The site on this bacterial HNH endonuclease poses a problem of mixed chemistry: nonpolar and aromatic side chains lie along a helix among lysines and arginines, with strands nearby. A minibinder has to cover the greasy surface while accommodating the charges around it. All structures and binding outcomes here are computed predictions, with nothing measured in an assay.

Target sequence: MIEHRGDIHHIFPRQYLKENGFSQSQYNQVANYVYVQQEINIKVGKRSPADYIGQIREQCQSGKLAFGGIDTLSDFEANLEANCIPGNIYEMTLKDYDEFLGVRRILMARKIKRYYQNL

Starting binder: MKLKLSKKDIKKIKKFADEPYDPKKENDPEKIKELKEIMKIKEVKKLIKKIQKKAKKDPFPGATKEDGFFDYGSLNIFIIALAEIIEEEEKK

Modelled complex:
């Protein structure tokens, strides 16, 4: 029996990429996934990361809850780092997708190296 | 070297990691076959199990199963990290 780990979400939303000509193999990859264990109060839909994550960041700066009890910029940045998400994700749109994937994979590899260093 | 890998296995790991990443090939059967051959290496299997234990406390965001590193995408990233670890240990 597989243990439930929360919900997998696309960082660049599936509908956003699909409507702009990306194929399933391009948007369905691990570098574009994140586990979300808490409810997101912002509708993601067809929005770019600059749009919806930018809104999350703005709400964190104002002290408004946008994502699972995260209400400061510091906690928002810590959440990005813990999830190996580039710190400038809130500036990324369609043209940045290939660069985002490359950077995400580098950050993910660095986290694996940290596990190794702590063995 | 902390990792006990043959020169032949190191060459295979580095060759895999040196190939330019192409997101269109993440589900490519040939790339999956190459990954599986690296995953048969005993030392690699031992290492991933140790890392999986660490990931239980501090989850790896690329894992798609409870133990992590079971799909092609996450194992691909693991092999890239492994090649970097090997190179760093070779410099010591």
């Amino acid at each position: 029996m597989i243990e439930h780990r929360g919900d997998i979400h696309h960082i660049f939303p599936r509908q956003y990429l699909k409507e702009n000509g990306f194929s399933q193999s391009q948007y369905n990859q691990v570098a574009n996934y994140v586990y979300v264990q808490q409810e997101i109060n912002i509708k993601v839909g067809k929005r770019s990361p600059a749009d919806y994550i930018g809104q999350i960041r703005e709400q964190c700066q104002s002290g408004k809850l946008a994502f699972g009890g995260i209400d400061t910029l510091s906690d928002f940045e810590a959440n990005l780092e813990a999830n190996c998400i580039p710190g400038n994700i809130y500036e990324m749109t369609l043209k940045d997708y290939d660069e985002f994937l490359g950077v995400r994979r580098i950050l993910m590899a660095r986290k694996i190296k940290r596990y190794y260093q702590n063995l | 070297m902390k990792l006990k890998l043959s020169k032949k296995d190191i060459k295979k790991i580095k060759k895999f990691a040196d190939e330019p990443y192409d997101p269109k090939k993440e589900n490519d059967p040939e790339k999956i076959k190459e990954l599986k051959e690296i995953m048969k290496i005993k030392e690699v299997k031992k290492l991933i199990k140790k890392i999986q234990k660490k990931a239980k406390k501090d989850p790896f965001p690329g894992a798609t199963k409870e133990d992590g590193f079971f799909d092609y995408g996450s194992l691909n990233i693991f092999i890239i990290a492994l090649a970097e670890i090997i190179e760093e240990e070779e410099k010591k």

Each step mutates the reference, meaning the best binder so far. Mutated residues are always the binder's, and the partners they touch are the target's.

We begin with L3I, D58E and E89R. Binder Leu3 and Glu89 touch target Tyr116, while Asp58 pairs with Lys111 and contacts Tyr115. The variant is predicted to engage the target far less strongly than the reference does. No reliable pose emerges, so contacts cannot explain the loss.

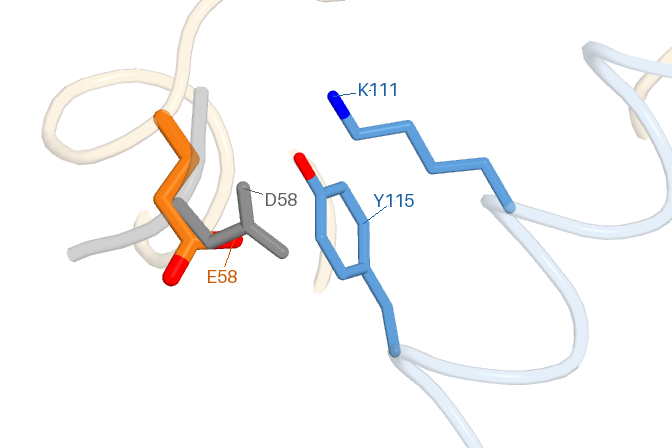
D58E beside target Lys111 and Tyr115, with the old side chain gray, the new one orange and target residues blue. In every panel, a dashed line is a polar contact in that particular model; the discussion ignores those that don't recur across predictions.

Next come Y21F, F60I and E66D. Tyr21 hydrogen-bonds to target Arg105, Phe60 lies against Met108, Lys111, Ile112 and Tyr115, and Glu66 has no lasting partner. With these mutations, binding is expected to decrease. The packing partners remain, but the bond to Arg105 and a backbone bond from position 60 to Tyr115 disappear, and either might contribute.

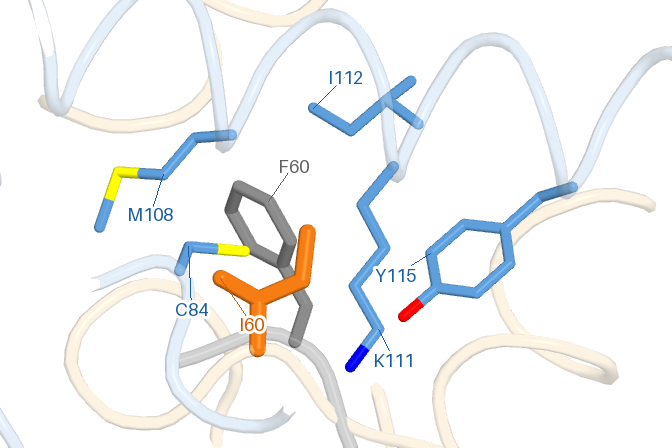
F60I among target Met108, Lys111, Ile112 and Tyr115.

Consider K54L, F78Y and E89Q. Lys54 rests on target Tyr115, Asn118 and Leu119, Phe78 on Ile112, and Glu89 hydrogen-bonds to Tyr116. Predicted affinity is raised, and this becomes the reference. Leu54 gives up a bond to the Asn118 backbone but keeps the packing, Tyr78 keeps Ile112, and Gln89 still bonds to Tyr116. Binder Ile51 gains Ile112 and Tyr116, and Pro61 gains Ile8. Broader nonpolar contact may explain the gain, though no single mutation can claim it.

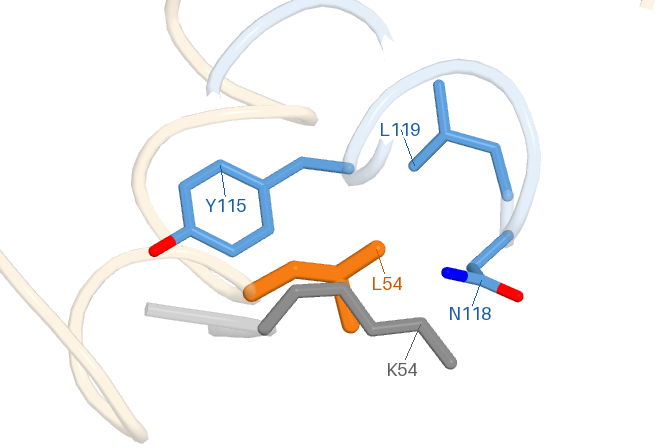
K54L beside target Tyr115, Asn118 and Leu119.

L47M, A55F and P61F follow. Leu47 touches target Tyr116, Ala55 touches Tyr115, and Pro61 sits on the strand residues Ile8, Tyr33, Val34 and Tyr35. Modelled binding moves sharply downward. Met47 keeps its partner, but the pose shifts: Phe55 reaches Ile112, and Phe61 leaves the strands for Met108 and Ile112. The two rings probably need more room than the original fit allows.

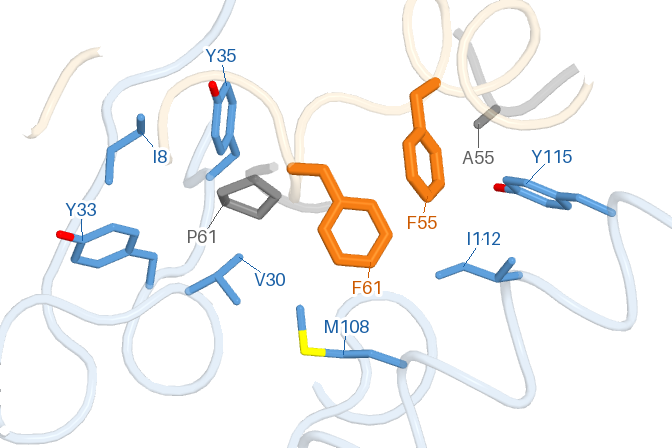
P61F and A55F with target Ile8, Tyr33, Tyr35, Met108, Ile112 and Tyr115.

E84V, I85L and E88V alter the binder's fourth helix. Glu84 grazes target Arg110 and Lys113, Ile85 lies against Lys113 and Tyr116, and Glu88 forms a salt bridge with Lys113. The mutations leave a much weaker predicted binder, with no dependable pose. Removing two acids beside basic target residues is a plausible cause.

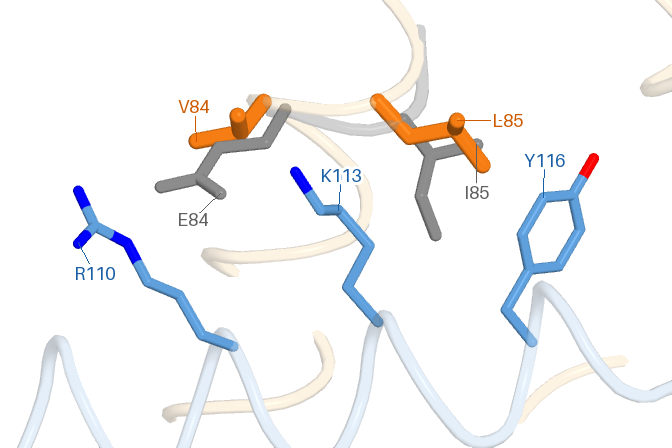
I85L and E84V, overlaid on the reference pose, with target Arg110, Lys113 and Tyr116.

The next step combines A55S, P59T and E88D. Ala55 meets target Tyr115, Pro59 brushes Tyr35 and Tyr115, and Glu88 pairs with Lys113. Computed engagement is far weaker than the reference's. Ser55 and Asp88 keep those partners and Thr59 hydrogen-bonds to Ala82 and Asn83, but binder Ile51 loses Tyr116. The new polar bonds may be a poor exchange for nonpolar packing.

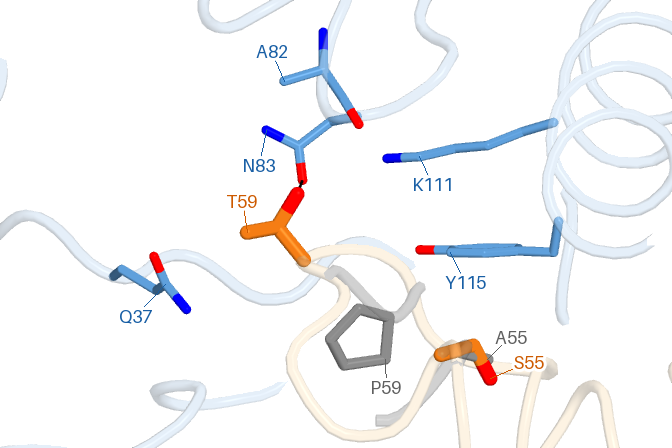
P59T and A55S, with the reference overlaid on the new pose, near target Ala82, Asn83 and Tyr115.

L54M, Y78G and Q89Y revisit Leu54 on target Tyr115, Asn118 and Leu119, Tyr78 on Ile112, and Gln89 on Tyr116. Binding is expected to fall steeply. Met54 retains its partners, but Gly78 and Tyr89 make no stable contact, and binder Phe69 leaves the strands. Glycine probably both uncovers target Ile112 and loosens the binder's helix.

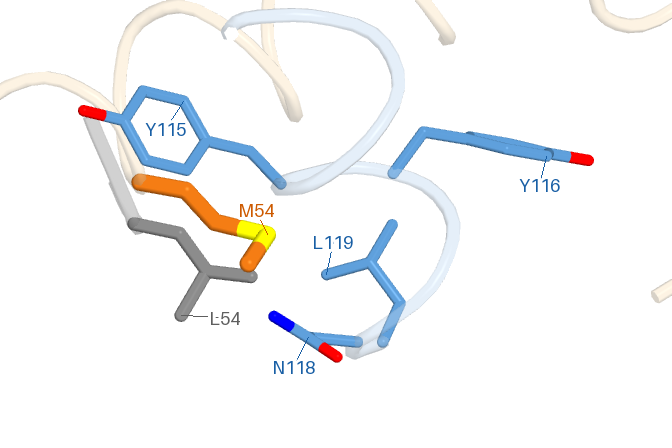
L54M beside target Tyr115, Asn118 and Leu119.

Take A55I, P61T and A81N. Ala55 faces target Tyr115, Pro61 the strands, and Ala81 lies against Ala109 and Ile112. Predicted affinity is greatly lowered. The binder cannot be placed with confidence, so crowding where the two alanines sat is only a guess.

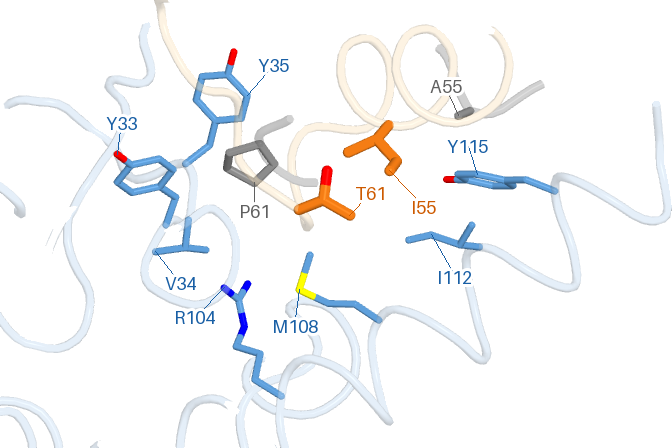
P61T and A55I with target Tyr33, Val34, Tyr35, Ile112 and Tyr115.

Then come M1Y, A55V and I85L. Met1 holds target Tyr116 through packing and a backbone hydrogen bond, Ala55 meets Tyr115, and Ile85 spans Lys113 and Tyr116. In the model, binding moves downward. Tyr1 turns to Leu119 and Leu85 adds Gln117. Val55 stays on Tyr115, but binder Asp58 loses its backbone bond to that tyrosine, perhaps because the branched valine disturbs the local fit.

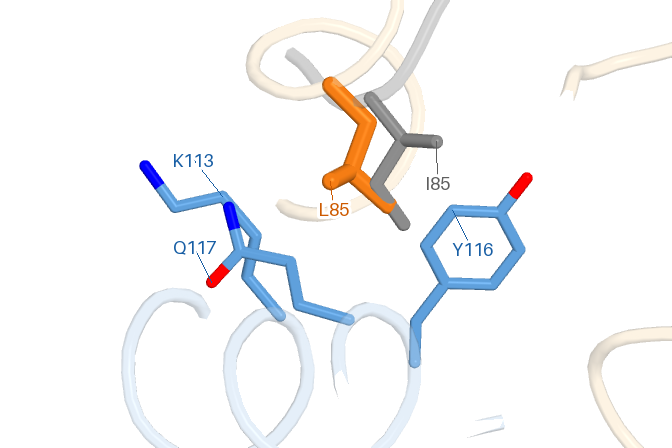
I85L beside target Lys113, Tyr116 and Gln117.

E26D, D67E and I85M all preserve charge. Glu26 contacts target Gln29 and pairs with Arg105, Asp67 skims Tyr35, and Ile85 covers Lys113 and Tyr116. The result is a far weaker binder by prediction. Asp26 disengages, Glu67 settles on Tyr35, and Met85 keeps both partners. These modest changes do not explain so large a drop.

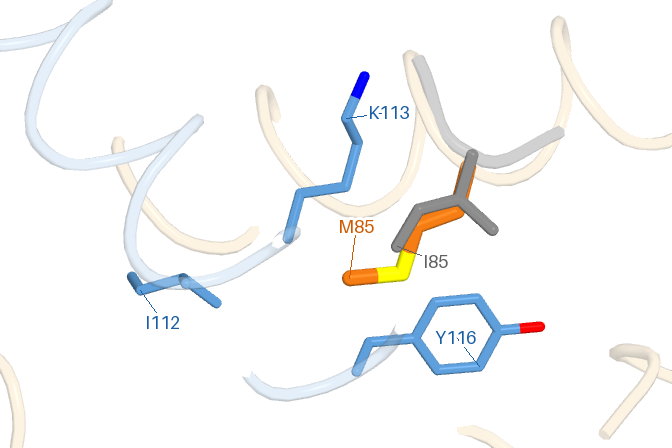
I85M beside target Ile112, Lys113 and Tyr116.

K50A, I51V and P59K change the binder's third helix and the loop after it. Lys50 touches target Leu119, Ile51 sits among Ile112, Tyr115 and Tyr116, and Pro59 grazes Tyr35 and Tyr115. The variant is predicted to hold the target much less tightly. Ala50 and Val51 keep their partners and Lys59 lies on Tyr35, but binder Asp58 loses its salt bridge to Lys111. Replacing the rigid proline may unsettle the loop.

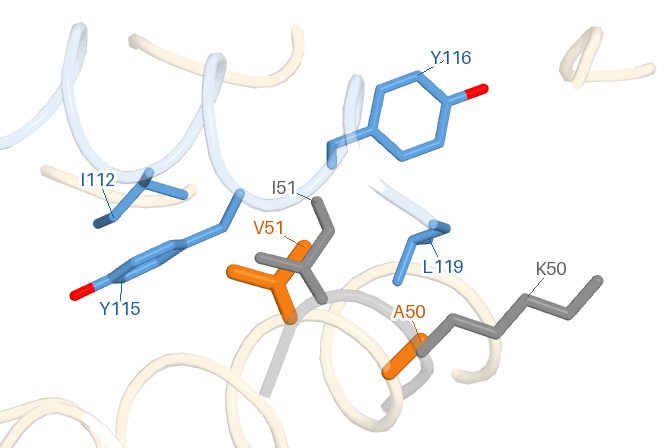
I51V and K50A with target Ile112, Tyr115, Tyr116 and Leu119.

P61V, I85Q and E88W replace Pro61 on the target's strands, Ile85 on Lys113 and Tyr116, and Glu88 opposite Lys113. A large decrease in binding is expected. Val61 moves to Tyr115, Gln85 touches Tyr116 and Gln117, and Trp88 only skims Lys113 and Gln117. Losing the strand contacts and the salt bridge together is a likely reason.

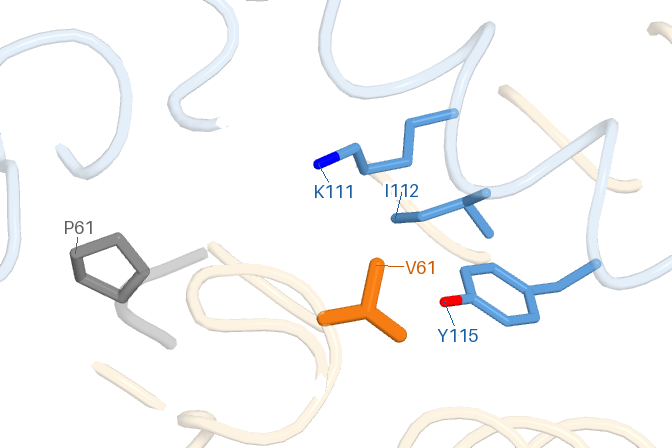
P61V, with the reference overlaid on the new pose, near target Lys111, Ile112 and Tyr115.

Consider A55L, P59K and Q89E. Ala55 abuts target Tyr115, Pro59 lightly meets Tyr35 and Tyr115, and Gln89 bonds to Tyr116. Computed affinity is much lower. Leu55 extends to Ile112, Lys59 rests on Tyr35, and Glu89 hardly reaches Tyr116. As in the earlier P59K variant, binder Asp58 loses its salt bridge, again suggesting a disturbed loop.

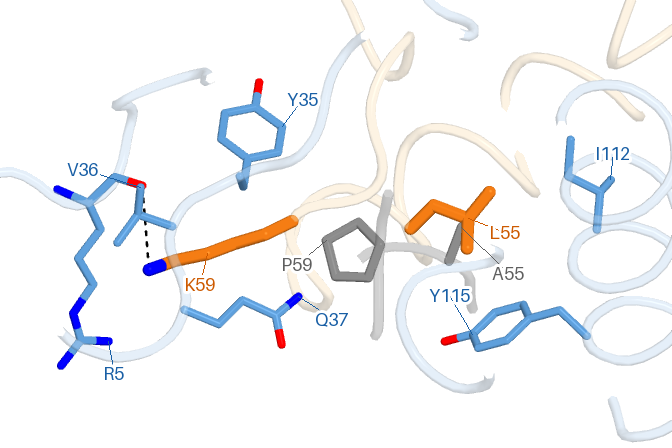
P59K and A55L with target Tyr35, Ile112 and Tyr115.

Now come P23S, F69Y and I85L. Pro23 contacts target Gln29 and Asp98, Phe69 covers Ile8 and Tyr33, and Ile85 meets Lys113 and Tyr116. Modelled binding stays about level, and the reference is kept. Ser23 hydrogen-bonds to Gln26 and Asp98, while Tyr69 and Leu85 preserve their packing. Binder Leu54 loses Asn118 and Gln89 its bond to Tyr116, so those contacts seem dispensable or compensated here.

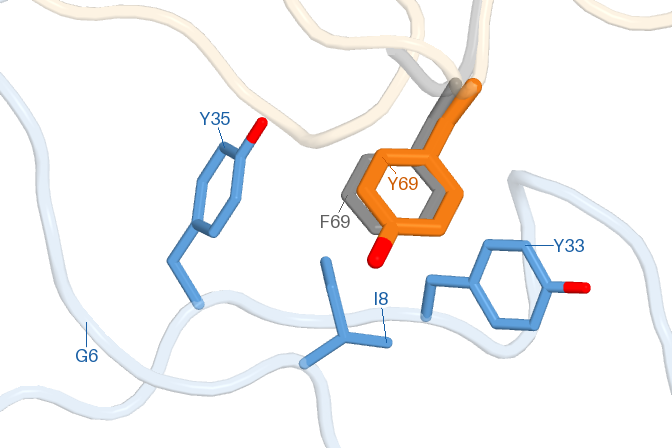
F69Y beside target Ile8, Tyr33 and Tyr35.

In M1N, K50S and P59W, the outgoing residues are Met1 on target Tyr116, Lys50 on Leu119, and Pro59 near Tyr35 and Tyr115. These mutations leave a much weaker predicted binder. Asn1 keeps only the backbone bond, Ser50 scarcely reaches Leu119, and Trp59 spreads over Tyr35, Ala82 and Asn83. Its added surface may not repay the lost packing and loop rigidity.

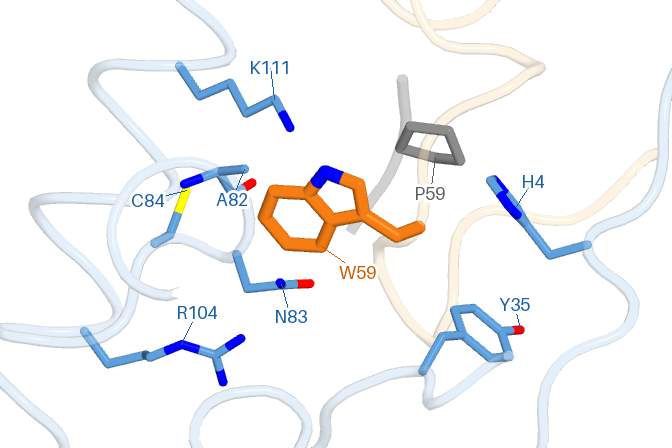
P59W beside target Tyr35, Ala82 and Asn83.

E26V, F69L and I80L act on Glu26, which touches target Gln29 and pairs with Arg105, on Phe69 over Ile8 and Tyr33, and on Ile80 against Ala109. The variant is predicted to engage the target more strongly, and becomes the reference. Val26 gives up the salt bridge, Leu69 keeps both partners, and Leu80 adds Arg105 and Ile106. That wider packing may outweigh the lost charge pair, though the mutations are not tested separately.

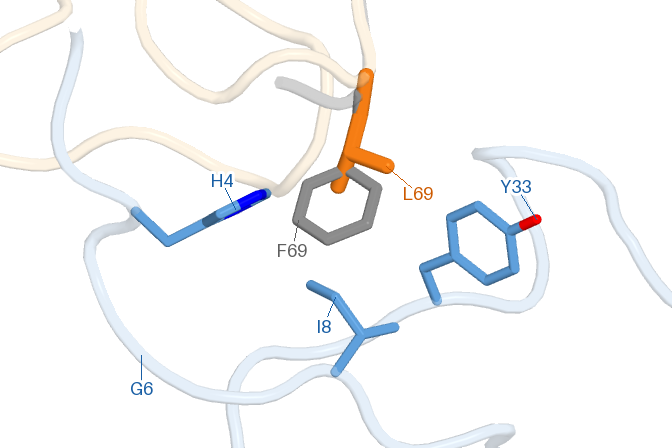
F69L beside target Ile8 and Tyr33.

This design is the best overall and is predicted to bind far better than the start. It carries K54L, F78Y and E89Q together with E26V, F69L and I80L.

Final binder: MKLKLSKKDIKKIKKFADEPYDPKKVNDPEKIKELKEIMKIKEVKKLIKKIQKLAKKDPFPGATKEDGLFDYGSLNIYILALAEIIEEQEKK

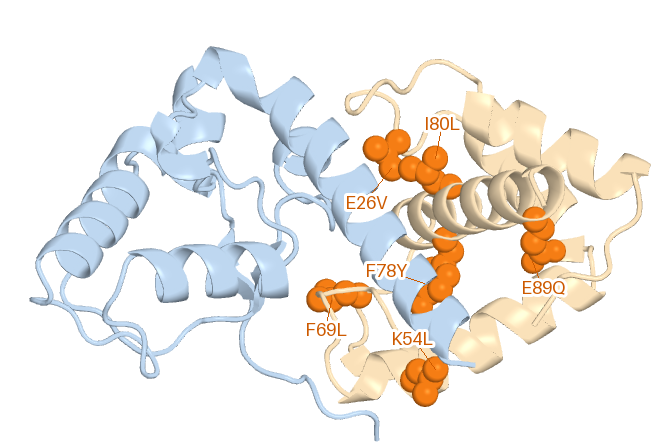
The final complex, with the target pale blue, the binder pale orange and side chains that differ from the start as orange spheres.

The predictions favor a close nonpolar fit along the target helix from Arg105 to Tyr116. Binder Leu47, Ile51, Leu54, Ile77, Leu80 and Ile85 supply aliphatic surface, with leucine apparently tolerated at 85, while Phe60 and Tyr78 set rings against target Ile112. Alanine is favored at binder positions 55 and 81, and the target's strands are covered by binder Pro61 and a leucine or aromatic residue at 69. Around this core, binder Asp58 and Glu88 pair with target Lys111 and Lys113.

Because the mutations come in groups, the warnings are inferences. The predictions disfavor enlarging binder Ala55, replacing Pro59 or Pro61, shortening Lys50, putting glycine at 78, and giving up glutamate at 88. They favor added contact where it leaves the existing helix and loop packing in place.